Client: The target is an SH3 domain-containing protein from uncultured Fretibacterium sp., possibly just one domain of it: MVWVLAGATCGEGAYPTILQCTGSSVRIRAEPDRTSDILDKADVGDRFIALGETSVDGSVWYEVELSAAKGTGWLFGEYAEEYLEESERTPSVYAAVSTAIRISRSFGYTPERARALFGKPQKETKKKVYIEMAGEKLWDETLIYPTHEAHYLGGYLTSVRVREGTMPFGEIRIGDPGKKLVEVLGNPGDKTDANWSYELPTLEFLTFEVGNGRVAAMTYERAMD

The starting minibinder is: MLEANVFMDREGGEDEHLSFRARTPEELAEAERKVLKFMAKYKSPRDQRILRAILERIRRRKR

Backbone model:
């Protein structure tokens, strides 16, 4: 078959896929074995790009992406479930949601994680804002670093904007040609001469400024808690 | 339950944001009215895109 030939990648039927952790303080391990080294931990709601699975003694383990530095690890299947609805499991949605997951990990899904990754911000603001749905004031925090800024509400990431530097949005970097956006993410749902926007089914948004045919800025936003 | 929380493009100093939780048909109807009011007020391409996405989520829940 043609798709079996060199240069074409036929994915496994179910992989890659997106999983959501259903347990608290779940260990992610170096091997699919309860006694192997712990590489990271997951909590309820954490999302993972799963690259494959294996069965050990009748139990499923998922191989999940961690970070560039940590590589992959194994998540016990009892604590994982499919994140996307079946109708949402298309290549472009997987690419976009995978990008959102990598952004949260790379830039820090909490302010504490951001400071651990990047140190003291160049500038920061922190103020309490009344949030109607919460019925209380929550912290609205902005951390500004030399190459990017991140916004947090109630301690959770709501936006990241990159205008320079080498920090990627998944596979996309400042300076990449516009055609790479289409290759990686597919056609944007909303496109002007200067702005290419992708809406995820998760109320997450990716926006790329394109100047002189190249990515000039990248913005991630989420509109839900 | 459907939840949304997002700040509009900030101009003029006051923080204005769309925020709601909606589960019941009445709560969803109220959330829809609020989103439509915001769409009439906040006209930037970014605000319209986000508000439209939220509106579609509300309407899907009502079907």
């Amino acid at each position: 078959m043609v798709w079996v030939l060199a240069g074409a990648t036929c994915g496994e039927g179910a992989y890659p896929t997106i999983l959501q952790c259903t347990g608290s303080s779940v260990r992610i391990r170096a091997e699919p074995d309860r006694t192997s080294d712990i590489l990271d931990k997951a909590d309820v709601g954490d999302r993972f790009i799963a690259l494959g699975e294996t069965s050990v003694d009748g139990s499923v383990w998922y191989e999940v992406e961690l970070s560039a530095a940590k590589g992959t690890g194994w998540l016990f299947g009892e604590y994982a479930e499919e994140y996307l609805e079946e109708s949402e499991r298309t290549p472009s949605v997987y690419a976009a949601v995978s990008t959102a997951i990598r952004i949260s990990r790379s830039f820090g899904y909490t302010p504490e994680r951001a400071r651990a990754l990047f140190g003291k911000p160049q500038k920061e603001t922190k103020k309490k804002v009344y949030i109607e749905m919460a019925g209380e004031k929550l912290w609205d925090e902005t951390l500004i670093y030399p190459t990017h800024e991140a916004h947090y509400l109630g301690g959770y990431l709501t936006s990241v904007r990159v205008r320079e530097g080498t920090m990627p949005f998944g596979e996309i970097r400042i300076g990449d040609p516009g055609k790479k956006l289409v290759e990686v993410l597919g056609n944007p749902g909303d496109k002007t001469d200067a702005n290419w926007s992708y809406e995820l089914p998760t109320l997450e948004f990716l926006t790329f400024e394109v100047g002189n045919g190249r990515v000039a800025a990248m913005t991630y936003e989420r509109a839900m808690d | 339950m459907l939840e949304a929380n997002v700040f509009m493009d900030r101009e003029g100093g006051e923080d204005e944001h769309l925020s709601f939780r909606a589960r019941t048909p009445e709560e969803l109807a109220e959330a829809e009215r609020k989103v439509l009011k915001f769409m009439a007020k906040y006209k930037s391409p970014r605000d319209q895109r986000i508000l439209r996405a939220i509106l579609e989520r509300i309407r899907r829940r009502k079907r």

Consultant: All the structures and binding effects we discuss are model predictions, not experimental findings.

Client: What happens to binding if we go with F7W?

Consultant: Predicted binding gets weaker. Phe7, on the binder's first strand, rests against the target's Val129, Asp140 and Leu153. Tryptophan may be too bulky there, but the mutant has no reliable placement on the target to confirm that. The starting design remains the incumbent, our best so far.

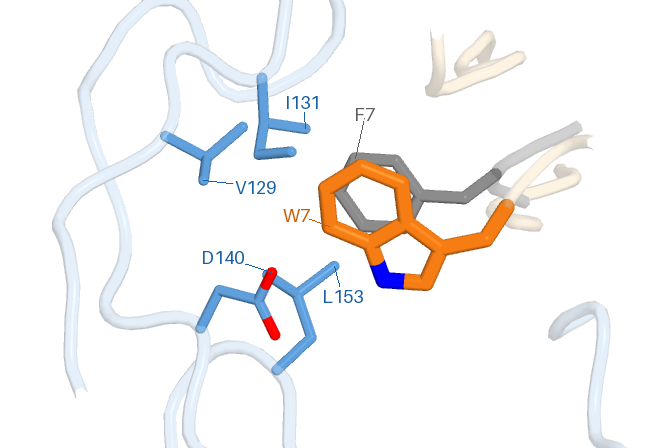
F7W beside the target's Val129, Asp140 and Leu153, with the old side chain gray, the new one orange and target residues blue. Dashes in these pictures mark polar contacts in a single prediction; only those that persist from model to model count as bonds in the text.

Client: Does E3T undermine what the incumbent already does well?

Consultant: Yes, in the prediction it does. The binder's Glu3, early in the first strand, only grazes the target's Met224 and Asp225. With threonine the binding position becomes uncertain, which such faint contacts don't explain.

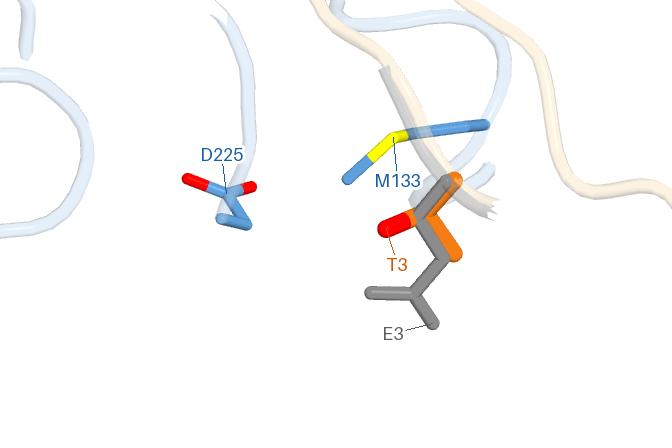
E3T overlaid on the earlier pose, with the target's Met133 and Asp225.

Client: Do N5D, D15S and R57Q together reduce affinity?

Consultant: Yes, predicted affinity decreases. The binder's Asn5 lies against the target's Met133 and pairs backbones with Ala223. Its loop residue Asp15 forms a salt bridge with the target's Lys127, while Arg57, on its second helix, touches Leu203 and hydrogen-bonds to the Pro201 backbone.

The mutant finds no dependable arrangement. Losing the salt bridge or putting a charge beside methionine could hurt, but the effects can't be separated.

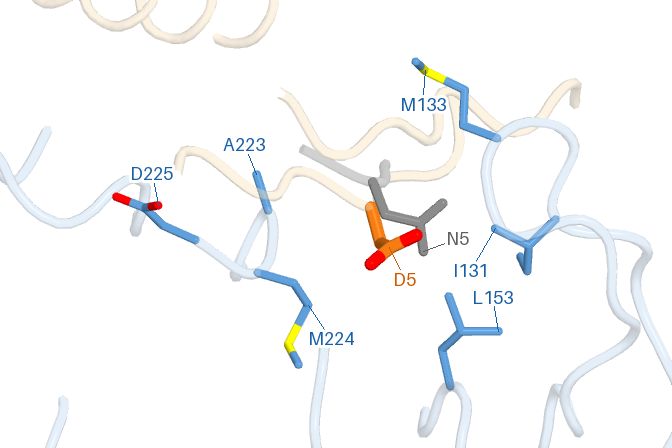
N5D with the target's Ile131, Met133, Leu153 and Ala223.

Client: Would N5F, V6K and A53R leave it binding any differently?

Consultant: Yes, more weakly, by prediction. Besides replacing Asn5, this changes the binder's Val6, which touches the target's Ala223, and Ala53, where the second helix meets the target's Glu199 and Phe205. All the replacements are larger, so crowding is plausible, but without a trustworthy complex I can't single one out.

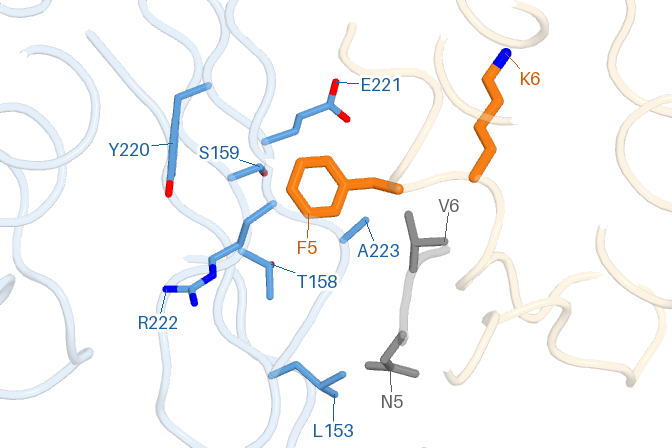
N5F and V6K overlaid on the earlier pose, near the target's Leu153, Arg222 and Ala223.

Client: Is the S19L mutant worse at binding than the incumbent?

Consultant: Yes, it's predicted to be worse. Ser19, on the binder's second strand, sits against the target's Glu132 and hydrogen-bonds to the Met133 backbone. Leucine is bigger and has no hydroxyl, which probably suits this close polar contact poorly, though its own placement is unresolved.

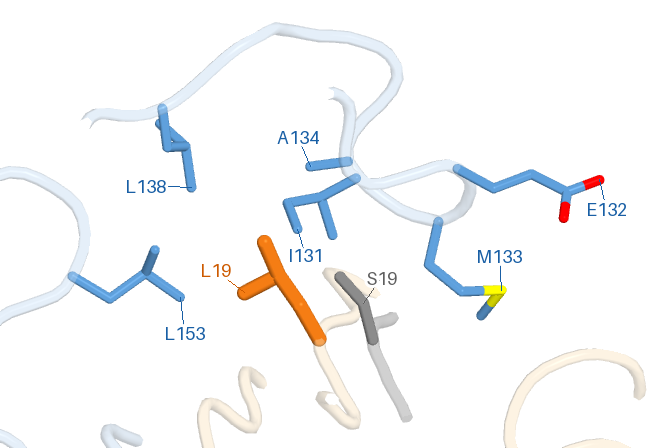
S19L with the target's Glu132, Met133 and Ala134.

Client: Pick the right word for binding with R10F, F20Y and I50V: stronger or weaker?

Consultant: Weaker is the prediction. The binder's loop residue Arg10 forms a salt bridge with the target's Asp140, despite the like charge of Lys127 nearby. Phe20 on its second strand brushes the target's Met133, and Ile50 on its second helix leans on Phe205.

The mutant can't be placed with confidence. It removes a charge partner and trims a hydrophobic contact residue, and either could matter, as could the added hydroxyl.

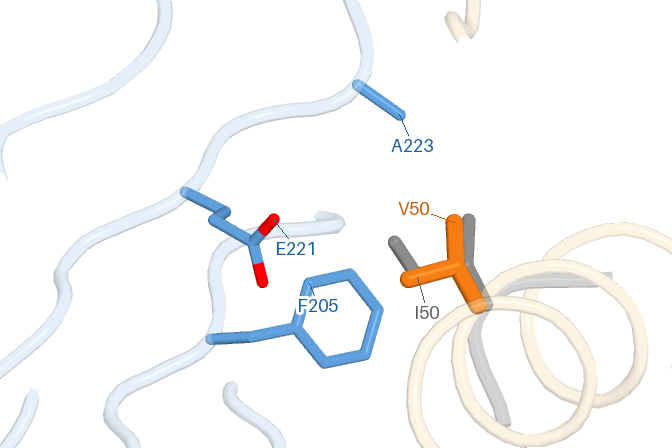
I50V with the target's Phe205, Glu221 and Ala223.

Client: What happens if we go with F20I alone?

Consultant: Modelled binding weakens, and no clear pose emerges. The binder's Phe20 hardly reaches the target's Met133, so the contacts offer little explanation. The ring might support the binder's own fold, but that is a guess.

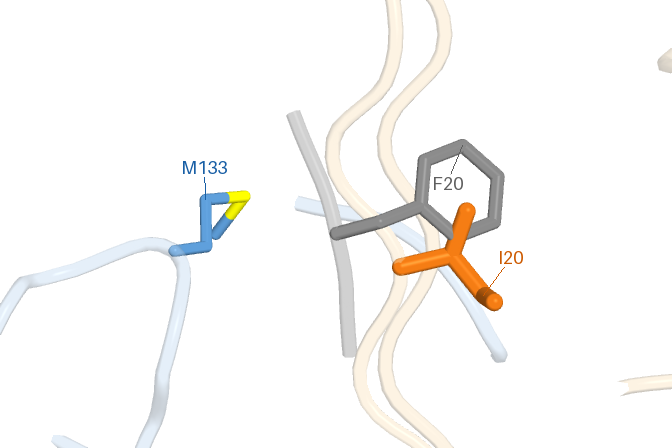
F20I beside the target's Met133.

Client: Do A4F, H17F and R49I undermine the incumbent's hold?

Consultant: Yes, they're expected to. The binder's Ala4 skims the target's Met133, Ala223 and Met224. Its His17, on the second strand, touches Ile131 and hydrogen-bonds to the Tyr130 backbone. Its Arg49, on the second helix, makes a salt bridge with Asp190 and a hydrogen bond to Ser197.

Phenylalanine and isoleucine side chains can't form such polar links. That may be the cost, but the pose is uncertain and the substitutions come together.

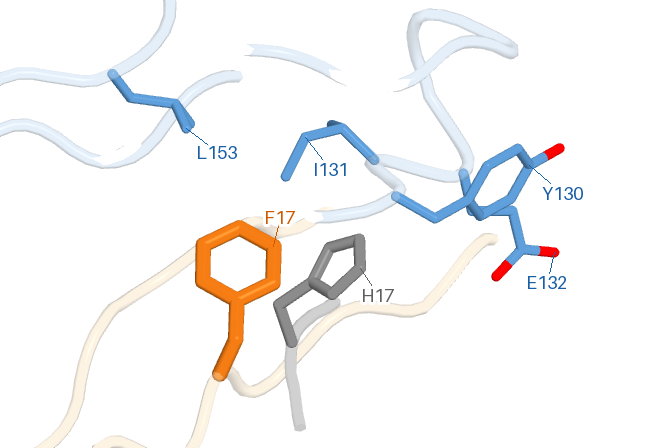
H17F with the target's Tyr130, Ile131 and Glu132.

Client: Does R49E by itself reduce affinity?

Consultant: Yes, computed affinity falls, with no convincing complex. This isolates binder position 49, putting a negative charge where arginine pairs with the target's Asp190, with Glu199 also nearby. I infer that this acidic patch favors arginine's charge and hydrogen bonding.

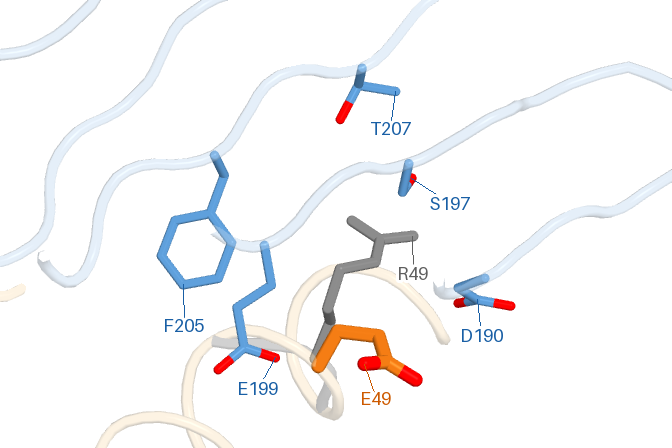
R49E overlaid on the earlier pose, with the target's Asp190, Ser197 and Glu199.

Client: Would R10I, R49K and I54Y make it bind any differently?

Consultant: Yes, predicted binding is weaker, and the pose is unsettled. Binder position 10 loses the charge that pairs with the target's Asp140. Lysine keeps the charge at 49 but has less reach and fewer hydrogen-bond donors. Tyrosine adds bulk where the binder's Ile54 meets the target's Leu203. Any could contribute, so this doesn't show that lysine alone is unsuitable. We still keep the starting design.

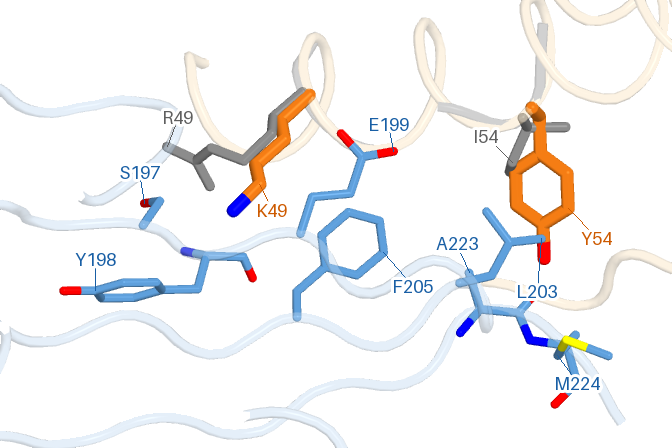
R49K and I54Y overlaid on the earlier pose, with the target's Ser197, Glu199, Leu203 and Phe205.

Client: Is the E56R mutant worse at binding?

Consultant: No, it's predicted to be better. Glu56, on the binder's second helix, sits near the target's Glu199, negative beside negative. Arginine turns that into a salt bridge, the likely source of the gain. It comes despite the binder's His17 losing its bond to the target's Tyr130 backbone and the binder's Glu3 nearing the like-charged Asp225. E56R becomes the incumbent.

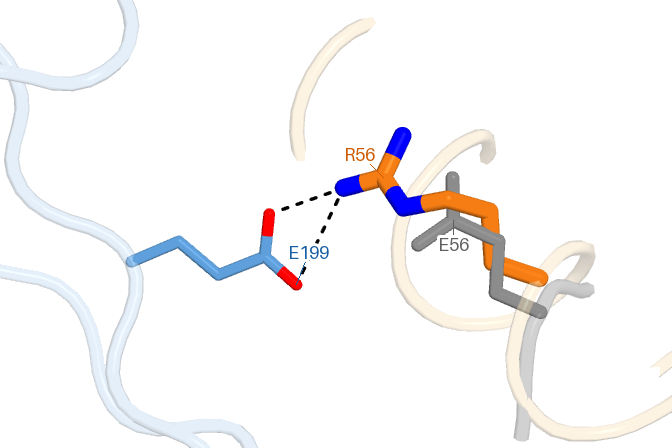
E56R beside the target's Glu199.

Client: Pick the word for binding with H17Y added: stronger or weaker?

Consultant: Neither; it's predicted to be about equal. The binder's His17 touches the target's Ile131. Tyrosine keeps that contact, extends to Val129 and Leu153, and hydrogen-bonds to Asp140. Meanwhile, the binder's Phe7 loses hold of Val129, Asp140 and Leu153. One ring seems to take over the other's job, so the incumbent keeps histidine.

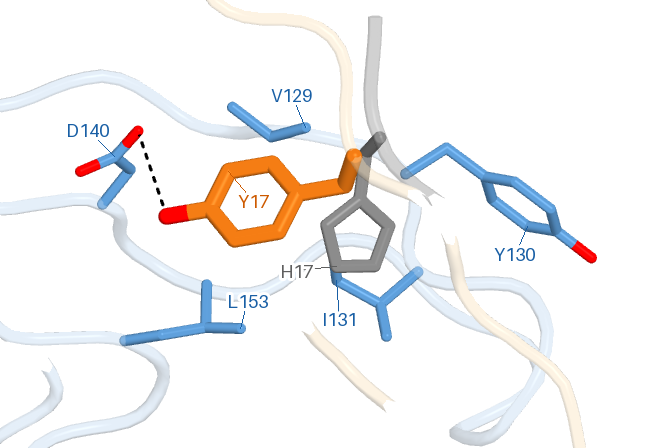
H17Y with the target's Val129, Ile131, Asp140 and Leu153.

Client: What happens to binding if we go with N5L?

Consultant: The prediction improves. The binder's Asn5 touches the target's Met133, while leucine nestles among Ile131, Met133 and Leu153, although the backbone bond to Ala223 isn't evident here. A moderately sized hydrophobic side chain seems to suit this greasy patch. Aspartate and phenylalanine come only in combinations, so their individual effects are unknown.

Elsewhere, the binder's His17 bonds to the target's Glu132 backbone, its Ser19 settles against Met133, and its Phe7 leaves Asp140. N5L joins E56R in the incumbent.

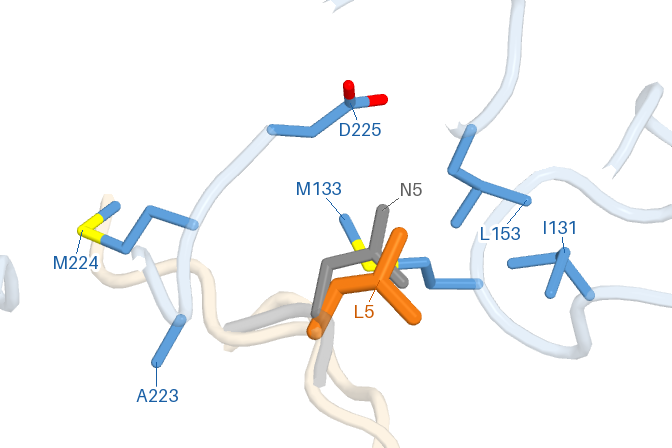
N5L with the target's Ile131, Met133, Leu153 and Ala223.

Client: Does R21E undermine what this incumbent does well?

Consultant: Yes, according to the prediction. Arg21, on the binder's second strand, lies against the target's Met133 and hydrogen-bonds to its backbone. Glutamate keeps the contact but loses the bond, plausibly because its side chain can't donate one. The binder's His17 also loses its bond to the target's Glu132, and added contact between the binder's Arg46 and the target's Glu221 doesn't appear to compensate. Arg21 stays.

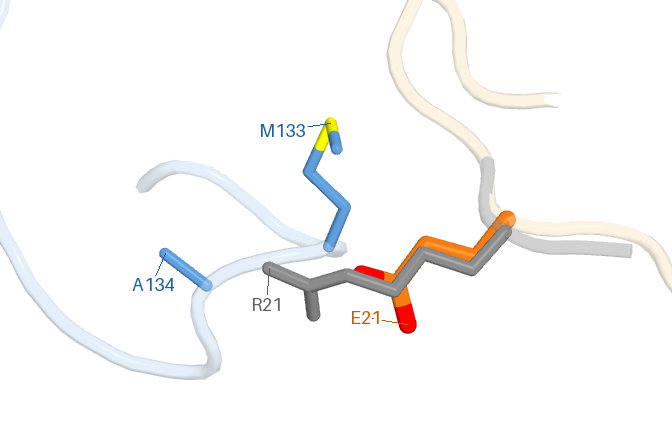
R21E with the target's Met133 and Ala134.

Client: Do A4V, H17Y and R57H together reduce affinity?

Consultant: No, predicted affinity increases. The binder's Val4, like the alanine, makes only glancing contacts, now with the target's Met133, Leu203 and Ala223. Its Tyr17 trades the Glu132 backbone bond for one to Asp140 and spreads over Val129, Ile131 and Leu153, while Phe7 again withdraws from Val129 and Leu153. Its His57 keeps contact with Leu203 but drops the bond to Pro201.

Tyrosine's changes are the most visible, yet H17Y alone is neutral in the design lacking Leu5. The gain could come from the other substitutions or from their interplay with Tyr17 and Leu5. All three are carried forward.

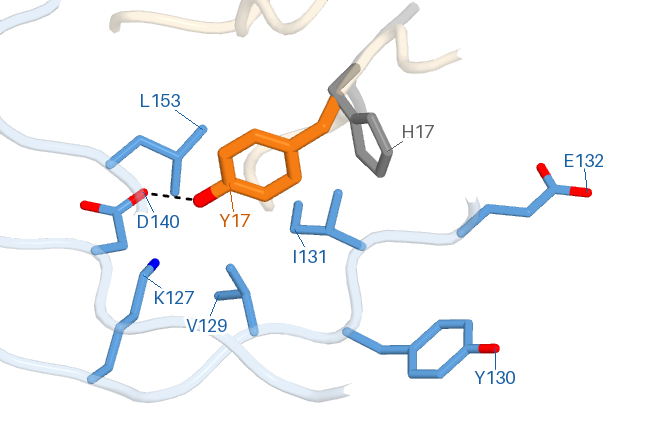
H17Y with the target's Val129, Ile131, Glu132, Asp140 and Leu153.

Client: Would K37R leave it binding any differently?

Consultant: No, essentially no differently in the prediction. Position 37 is on the binder's first helix, and neither lysine nor arginine makes lasting contact with the target. The swap also preserves charge, so little change makes sense. The incumbent keeps Lys37.

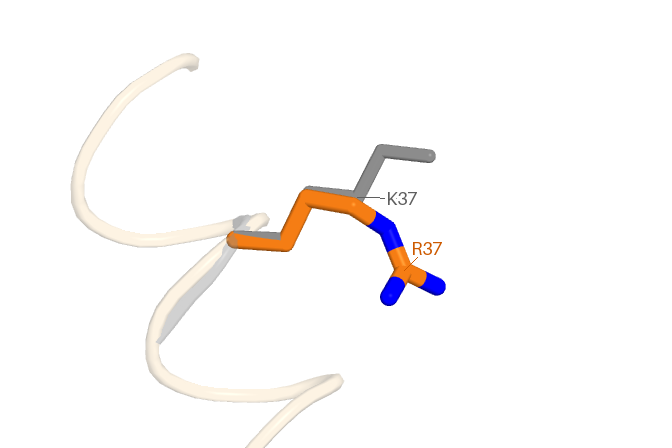
K37R, with no target residue near enough to be drawn.

Client: Which design comes out best overall?

Consultant: The one carrying A4V, N5L, H17Y, E56R and R57H. It is predicted to bind far better than the start, with a confidently modelled interface: MLEVLVFMDREGGEDEYLSFRARTPEELAEAERKVLKFMAKYKSPRDQRILRAILRHIRRRKR

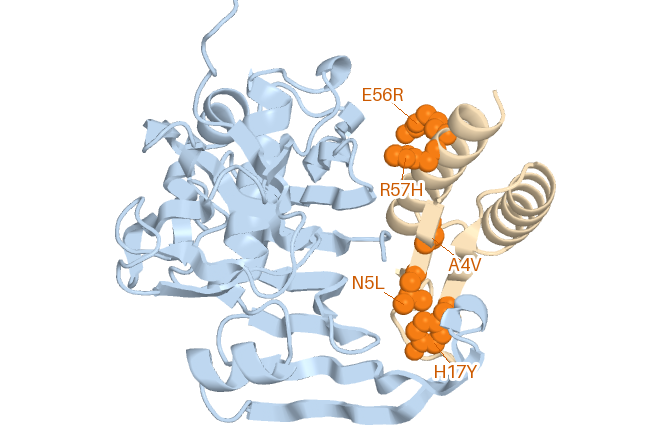
The final complex, with the target pale blue, the binder pale orange and side chains that differ from the start as orange spheres.

Client: So what does this target want from a binder?

Consultant: On the binder's strands, the predictions favor leucine at 5 against the target's Ile131, Met133 and Leu153. They accommodate an aromatic ring at 17, where tyrosine also bonds to Asp140. They favor keeping small, polar Ser19 and the hydrogen-bond donor Arg21 by the target's Met133 backbone. The binder's Glu3 and Leu5 pair backbones with Asp225 and Ala223 in the final model.

On the second helix, they favor positive charges facing the target's acids: Arg49 with Asp190, Arg56 with Glu199 and, though untested, Arg46 with Glu221. Alongside, the binder's Ile50 and Ala53 cover Phe205, Ile54 now meets Ala223, and His57 touches Leu203. Binder Asp15 and Lys34 add salt bridges to Lys127 and Glu132, though neither is tested alone.

The predictions argue against glutamate at binder positions 21, 49 or 56, and against enlarging Phe7 to tryptophan or Ser19 to leucine. They also favor leaving Glu3 and Phe20 in place, for reasons the contacts don't settle.